One glutamate stands out on this target, a DUF3310 domain-containing protein from Actinomycetes: it sits on a helix where an arginine and two tyrosines of the starting antibody Fv converge. All structures and outcomes described here are computational predictions, not measurements.

Target sequence: MTDMVNHPPHYTVHPIFSIECHDLARMLTFDAGSAVKYLWRAGRKGEPSEDLHKALWYLDRVDLPCRVMQLWDEKVREQILDDLNAWKARHTGTAPILEDTADAIERLAAGDARSAQILAREALDHLNAGVSA

Starting design: VH: DVQLQESGPSLVKPSQTLSLTCSVTGDSIINYRWSWIRKFPGNRLEYMGYVYLSEGSLYNPSLKSRISITRDTSKNQYYLDLNSVTTEDTATYYCANHGLEYWGQGTLVTVSA VL: DIVLTQSPATLSVTPGNSVSLSCRASQSVYAALHWYQQKSHESPRLLIKAADERESGIPSRFSGSGSGTDFTLSINSVETEDFGMYFCQQLSGLLTTFGGGTKLEIK

The two are predicted to dock like this:
């Protein structure tokens, strides 16, 4: 049974990551954590370009690299990276938007908001190129 | 059946810019990331970075301010510019697709006075 | 950065014998590890992806195993065309890294 209040599926289910979005977002500052939430759901609920614009809005407000993390949990960071590695080993290049948003999430888990911003913009640019017709 | 081919000068003087071209056939370079890798004389491989769209290219931090990877989708080519080279940049340079399944033949670039 | 340590640096073998090449990661990469062969004057050739999946067209004498931090490339009954360099590559994160390589040479 899906728990729409405590564990909504668009924040608890990810094609790549085995943890819930909240497990990562609680480690981050408000703006970085909000960016993770929109990166996490992009392509799974609503309009993907809207989610990417919202993620970028929050990433633009992380003005110092050291203001990404508020809590350090090495097990969460390792799980994010392990899940991404497992997926990339067999699927890299097959889903560019999913891959870019997952890379951005991993970069935020590593405290690197600048790379996460670039990757979120890559995903948005790919989406815009795909709808150019 | 993707094919990649590097072209450019084989000799570059120190402090100049190393510029290489990768020509791609069998796939469009707009579809995802396209990479540059180099192999030093001691057989060490170094991933240099990739280009995807006109913005958002990401680079190995060790090369950050010296490297630029760009593309021209109308020619289906992408490019490496490495500024301010030294003899330590002597290497065989390869282009490859994102998954590194398809590589060019490689081009040896020697940096020497 | 994830460091990949390959051993031995050089492995001498008589054709017909079997060998194993080691790649050890400084932290877990799960199964995100590829093996490449590079012969003299050629570009690297993907042999094994995802630690154990042989790439199309690669002879069955090549096999990969391992997960996490310890990985092995095995070559059963080495043939003369197998001599050259072997590299492991991890796909972790945004930027990939390579091992230092193992040279496989005739004994």
């Amino acid at each position: 049974m899906t728990d729409m209040v405590n564990h909504p599926p668009h924040y608890t289910v990810h094609p790549i990551f085995s943890i819930e979005c909240h497990d990562l977002a609680r480690m981050l500052t408000f703006d970085a954590g909000s960016a993770v939430k929109y990166l996490w759901r992009a392509g799974r609920k609503g309009e993907p370009s809207e989610d990417l614009h919202k993620a970028l809005w929050y990433l633009d407000r992380v003005d110092l690299p050291c203001r990404v993390m508020q809590l350090w949990d090495e097990k969460v960071r390792e799980q994010i990276l392990d899940d991404l590695n497992a997926w990339k080993a067999r699927h890299t290049g097959t889903a560019p938007i999913l891959e870019d948003t997952a890379d951005a999430i991993e970069r935020l888990a590593a405290g690197d908001a600048r790379s996460a911003q670039i990757l979120a913009r890559e995903a948005l640019d790919h989406l815009n190129a795909g709808v150019s017709a | 059946d993707v094919q990649l081919q590097e072209s450019g000068p084989s000799l570059v003087k120190p402090s100049q810019t190393l510029s290489l071209t990768c020509s791609v056939t069998g796939d469009s370079i707009i579809n995802y990331r396209w990479s540059w890798i180099r192999k030093f004389p001691g057989n060490r491989l170094e991933y240099m970075g990739y280009v995807y769209l006109s913005e958002g290219s990401l680079y190995n931090p060790s090369l950050k301010s010296r490297i630029s990877i760009t593309r021209d989708t109308s020619k289906n080519q992408y490019y490496l510019d490495l500024n301010s080279v030294t003899t330590e940049d002597t290497a065989t340079y390869y282009c490859a697709n994102h998954g590194l399944e398809y590589w060019g033949q490689g081009t040896l670039v020697t940096v020497s006075a | 950065d994830i460091v990949l340590t390959q051993s031995p640096a050089t492995l001498s073998v008589t054709p017909g014998n079997s060998v194993s090449l080691s790649c050890r990661a400084s932290q877990s990469v799960y199964a995100a590890l590829h093996w490449y062969q590079q012969k003299s004057h050629e570009s690297p050739r993907l042999l094994i992806k995802a630690a154990d999946e042989r790439e199309s067209g690669i002879p069955s004498r090549f096999s990969g195993s391992g997960s996490g931090t310890d990985f092995t490339l095995s070559i059963n009954s080495v043939e003369t065309e197998d001599f050259g360099m072997y590299f492991c590559q991890q796909l972790s994160g945004l930027l990939t890294t390579f091992g230092g390589g193992t040279k496989l040479e005739i004994k």

Numbering is sequential along each chain. Antibody residues carry VH or VL, and unprefixed residues belong to the target. That glutamate is E122, and the surrounding site is mostly helical, with a loop at T92 and G93. The baseline is the best design so far, initially the starting one.

## Trial 1: VL S28I and VL L91Q

Together, VL S28I and VL L91Q are predicted to diminish binding sharply. In the baseline, VL S28 in CDR-L1 grazes N85, and VL L91 in CDR-L3 grazes N85 and K88. The variant has no reliable pose from which to read new contacts, and the old ones are too slight to explain the loss.

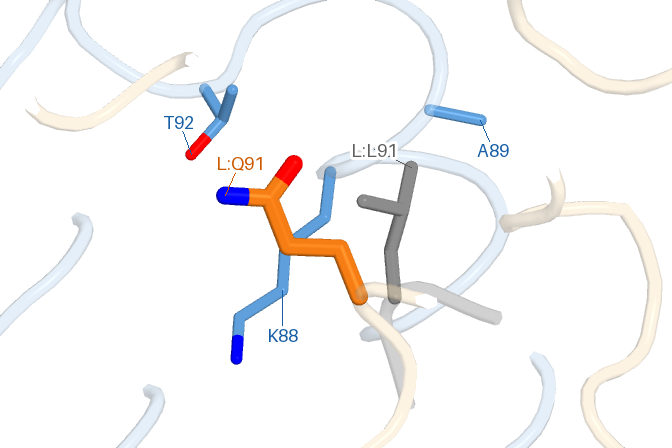
VL L91Q near K88, A89 and T92, with the old side chain gray, the new one orange and target residues blue. These views use one predicted model apiece and draw its polar contacts as dashes; the description keeps to bonds found in a majority of the models.

## Trial 2: VH R33K and VL A32G

With VH R33K and VL A32G, predicted affinity decreases greatly. VH R33 in CDR-H1 forms salt bridges with D100, D103 and E122, while VL A32 in CDR-L1 rests against N85. Lysine keeps the charge with less reach, and glycine removes a methyl group. The variant's pose is uncertain, and this trial alone cannot separate the two effects.

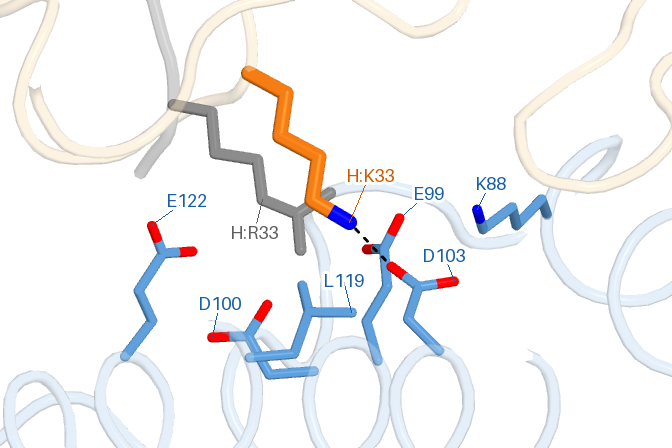
VH R33K with nearby D100, D103 and E122.

## Trial 3: VH S54R

VH S54R ranks far lower than the baseline. This CDR-H2 serine has no consistent target contact, and the arginine variant cannot be placed with confidence. The contacts offer no explanation.

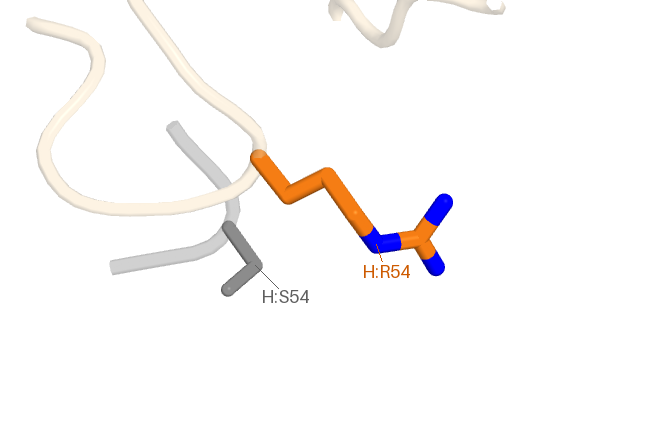
VH S54R, with no target residue close enough to draw.

## Trial 4: VH G56T and VL L94P

Predicted binding is much weaker with VH G56T and VL L94P, and no dependable pose emerges. VH G56 in CDR-H2 makes no lasting contact, but VL L94 in CDR-L3 lies against D103, R107 and L119. Proline could sacrifice that packing, or threonine could strain a loop that needs glycine's flexibility.

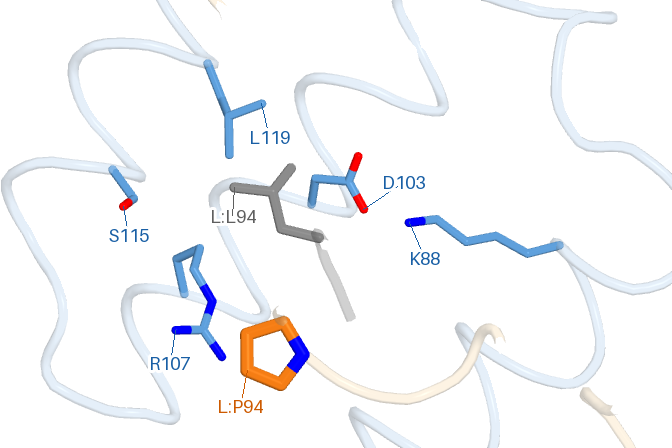
VL L94P laid onto the earlier design's pose, near D103, R107 and L119.

## Trial 5: VL G93F

VL G93F underperforms badly in silico. The CDR-L3 glycine only brushes K88, and the phenylalanine variant has no trustworthy pose. A large ring may crowd the loop or alter its backbone shape, though the contacts do not establish either.

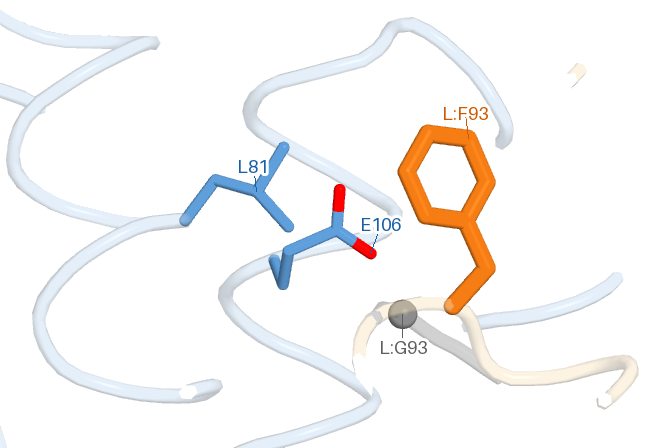
VL G93F near L81 and E106.

## Trial 6: VH Y32H

VH Y32H brings a steep decrease in predicted affinity. The CDR-H1 tyrosine covers G93, P96 and E99 and hydrogen-bonds to D100. Histidine is shorter and lacks the hydroxyl, so it may fail to span this patch, but its placement is too uncertain to check.

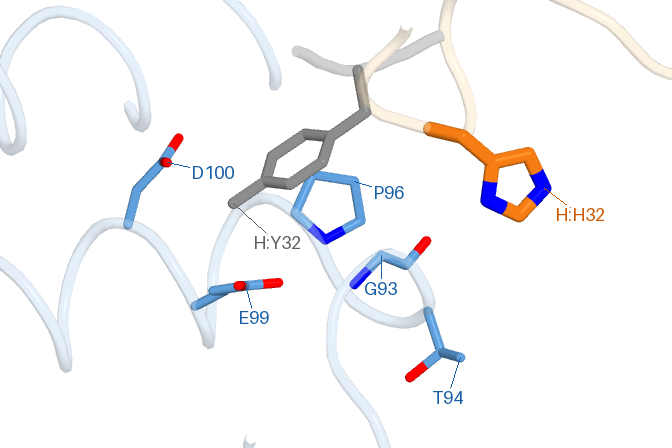
VH Y32H beside G93, P96, E99 and D100.

## Trial 7: VH R33K

On its own, VH R33K is predicted to boost binding, and it enters the baseline. Lysine keeps the salt bridges to D100 and E122 but gives up D103. Elsewhere, new packing appears between VH Y52 and P96, VL A32 and A89, and VL L91 and T92, while VH Y32 loses its packing against G93, P96 and E99.

The slimmer cation may let the Fv settle differently while still complementing the acidic patch. The result also implicates VL A32G in the loss in trial 2, at least alongside this lysine.

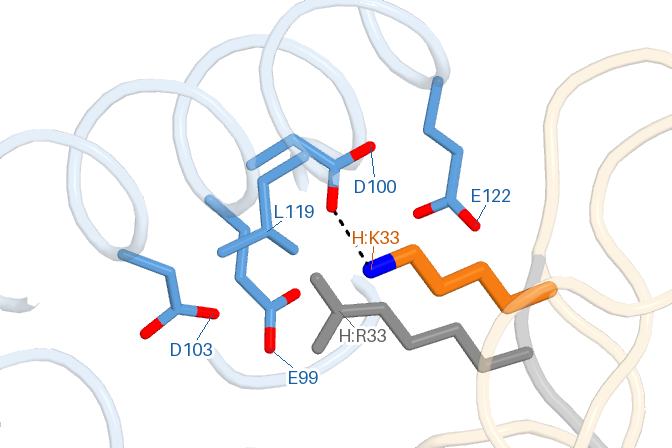
VH R33K among D100, D103 and E122.

## Trial 8: VH E55D

Against the updated baseline, VH E55D ranks much lower. The CDR-H2 glutamate has no regular partner on the target, and the aspartate variant yields no credible pose. The contacts leave unexplained why shortening an acid by one carbon costs so much.

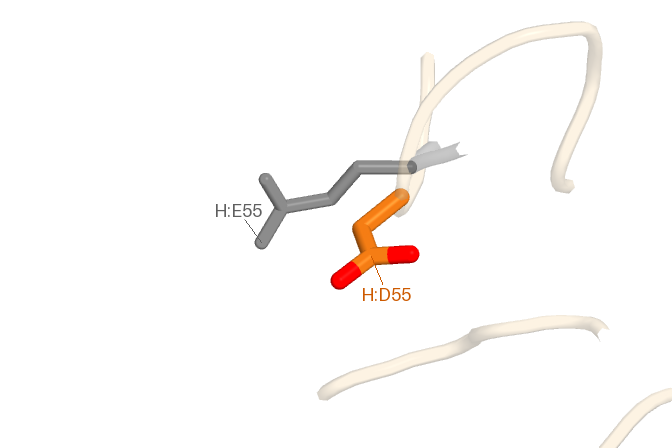
VH E55D, with no target residue near enough to show.

## Trial 9: VH E55D and VL G93F

Combining VH E55D with VL G93F leaves predicted binding far weaker. VH E55 has no stable contact to lose, VL G93 merely skims K88, and the new pose is unresolved. Each change has already fared poorly alone, the phenylalanine on the starting design, and pairing them rescues neither.

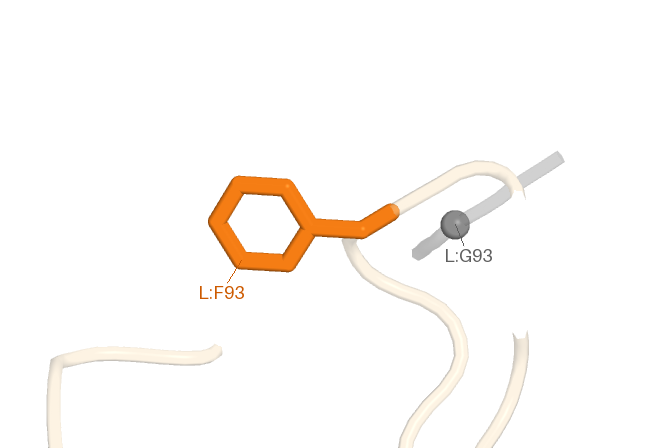
VL G93F, with no target residue within drawing distance.

## Trial 10: VH Y52M and VL L94M

The pair VH Y52M and VL L94M is predicted to diminish binding substantially. VH Y52 in CDR-H2 nestles against P96, E122 and H126, hydrogen-bonding to H126 and the backbone of I97. Methionine offers neither its flat ring nor its hydroxyl. VL L94 also trades a branched side chain for a more flexible one at D103, R107 and L119. Without a reliable pose, either could be responsible.

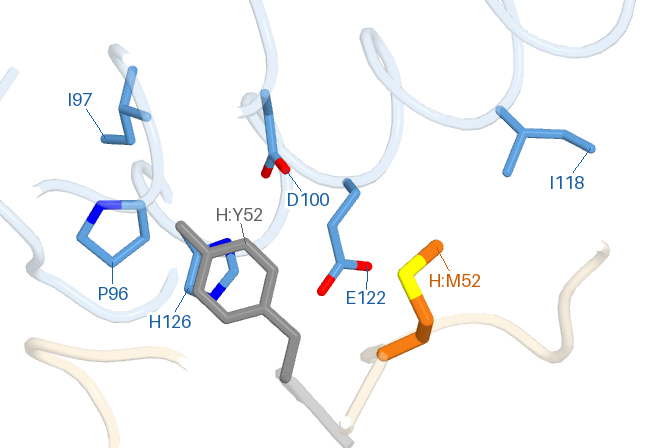
VH Y52M near P96, I97, E122 and H126.

## Trial 11: VH Y52D and VL L94K

With VH Y52D and VL L94K, the design underperforms by a wide margin in silico and has no convincing pose. Aspartate replaces the ring at P96, E122 and H126 with a negative charge near the acidic patch. Lysine could pair with D103, but would also face R107 and nonpolar L119. As with the methionines, lost packing is a plausible cause, perhaps compounded here by repulsion.

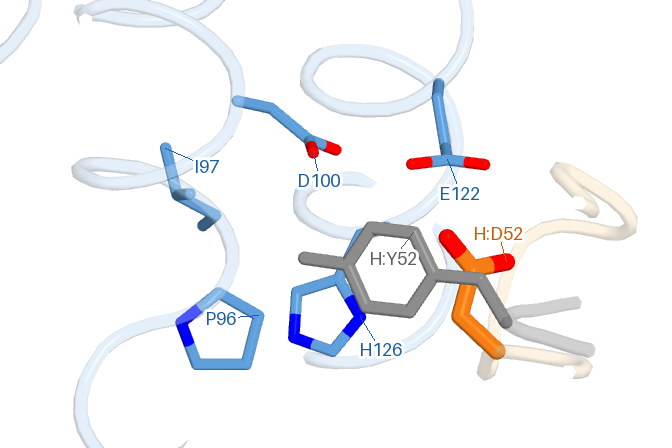
VH Y52D laid onto the earlier design's pose, near P96, D100, E122 and H126.

## Trial 12: VL E53D and VL L94F

Predicted affinity decreases markedly with VL E53D and VL L94F. VL E53 in CDR-L2 forms a salt bridge with R90, which the shorter aspartate might not reach. Phenylalanine stays hydrophobic but may fit poorly in the leucine's place against D103, R107 and L119. The variant's doubtful pose confirms neither idea.

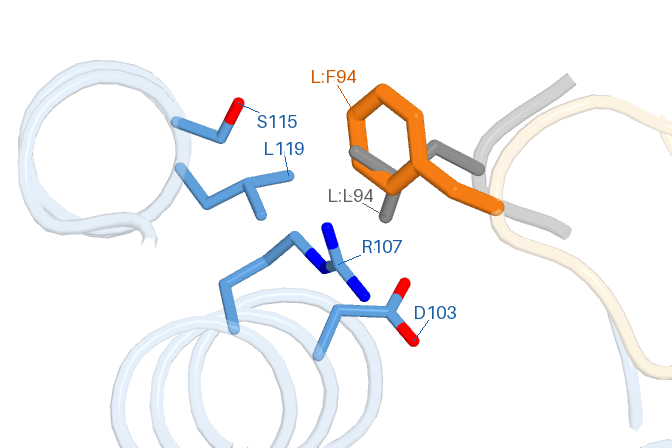
VL L94F beside D103, R107, S115 and L119.

## Trial 13: VH Y50T and VL L94Y

A design carrying VH Y50T and VL L94Y ranks far lower and cannot be positioned reliably. VH Y50 in CDR-H2 both leans on E122 and hydrogen-bonds to it, and threonine is probably too short to do the same. VL L94Y puts another bulky ring where leucine meets D103, R107 and L119. The two effects cannot be disentangled.

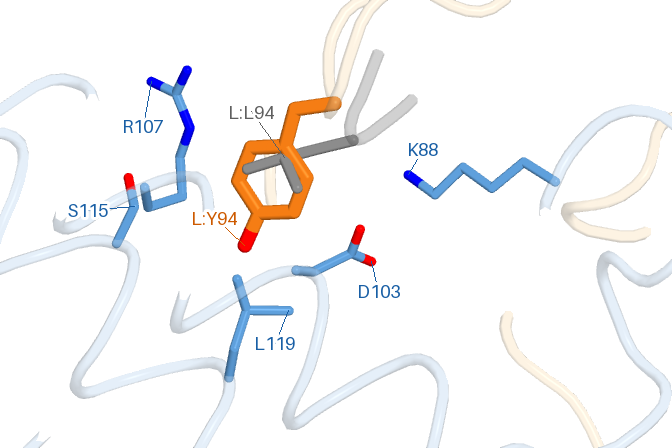
VL L94Y near D103, R107 and L119.

## Trial 14: VH L53G and VH S54R

With VH L53G and VH S54R, predicted binding is stronger, and both changes join the baseline. In CDR-H2, the leucine's packing on D125 and H126 dwindles to a light touch from glycine, while arginine just reaches A129, where serine had no steady contact. H126 gains hydrogen bonds from the backbone of VH Y52 and from framework residue VH R71. VH S57 swaps its hydrogen bond to E122 for packing against it.

The benefit seems indirect, perhaps from the loop settling closer around H126. Neither change can claim it alone: glycine is untested by itself, and the arginine's poor showing in trial 3 comes from a different baseline.

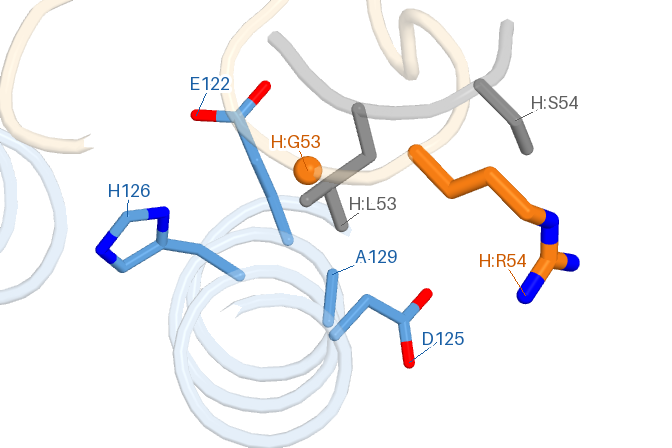
VH L53G and VH S54R near E122, D125, H126 and A129.

## Trial 15: VH G99H

VH G99H is predicted to diminish binding severely. This CDR-H3 glycine makes only glancing contact with T92, and the histidine variant has no secure pose. There may be too little room for a ring beside the target's loop.

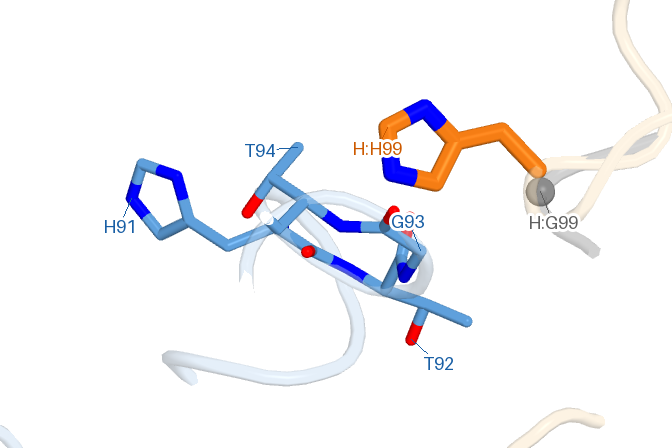
VH G99H laid onto the earlier design's pose, near H91, T92, G93 and T94.

## What the target wants

The best design overall carries VH R33K, VH L53G and VH S54R. It ranks far higher than the start, and its interface is predicted with confidence.

Final design: VH: DVQLQESGPSLVKPSQTLSLTCSVTGDSIINYKWSWIRKFPGNRLEYMGYVYGREGSLYNPSLKSRISITRDTSKNQYYLDLNSVTTEDTATYYCANHGLEYWGQGTLVTVSA VL: DIVLTQSPATLSVTPGNSVSLSCRASQSVYAALHWYQQKSHESPRLLIKAADERESGIPSRFSGSGSGTDFTLSINSVETEDFGMYFCQQLSGLLTTFGGGTKLEIK

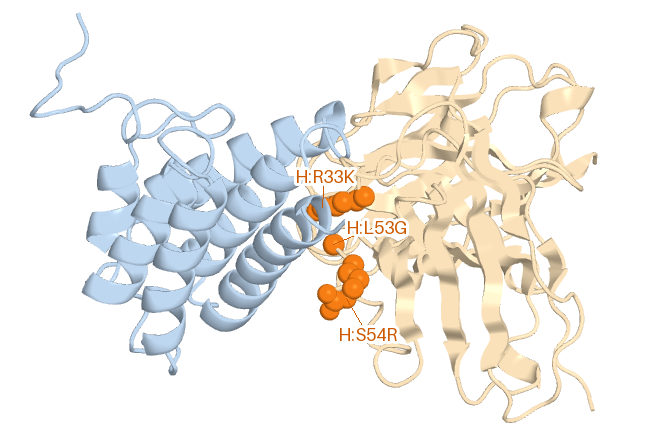
The whole final complex, with the target pale blue, the binder pale orange and side chains that differ from the start as orange spheres.

The predictions favor a positive charge between D100 and E122, with VH K33 preferred over arginine. Around it they retain VH Y50 on E122 and VH Y52 across P96, I97, E122 and H126, both supplying a ring and hydrogen bonding. They also favor VH G53 and VH R54 as a pair, with VH R71 bonding to H126. VH L58 covers I118, and VH H98 meets T92, G93 and E99.

On the light chain, the modelled interface uses aromatic VL Y30 at D82 and N85, small VL A32 and VL A50 around A89, and acidic VL E53 opposite R90. VL S92 hydrogen-bonds to N85 and K88, while nonpolar VL L91 meets T92 and VL L94 meets D103, R107 and L119.

The predictions argue against rings at VL G93 or VH G99, against VH Y32H and VH E55D, and against stripping the methyl from VL A32. Keeping VL L94, VH Y50, VH Y52 and VL E53 is the safer reading too, though their replacements all come in paired changes. Even positions that make little target contact can be costly to alter in these models.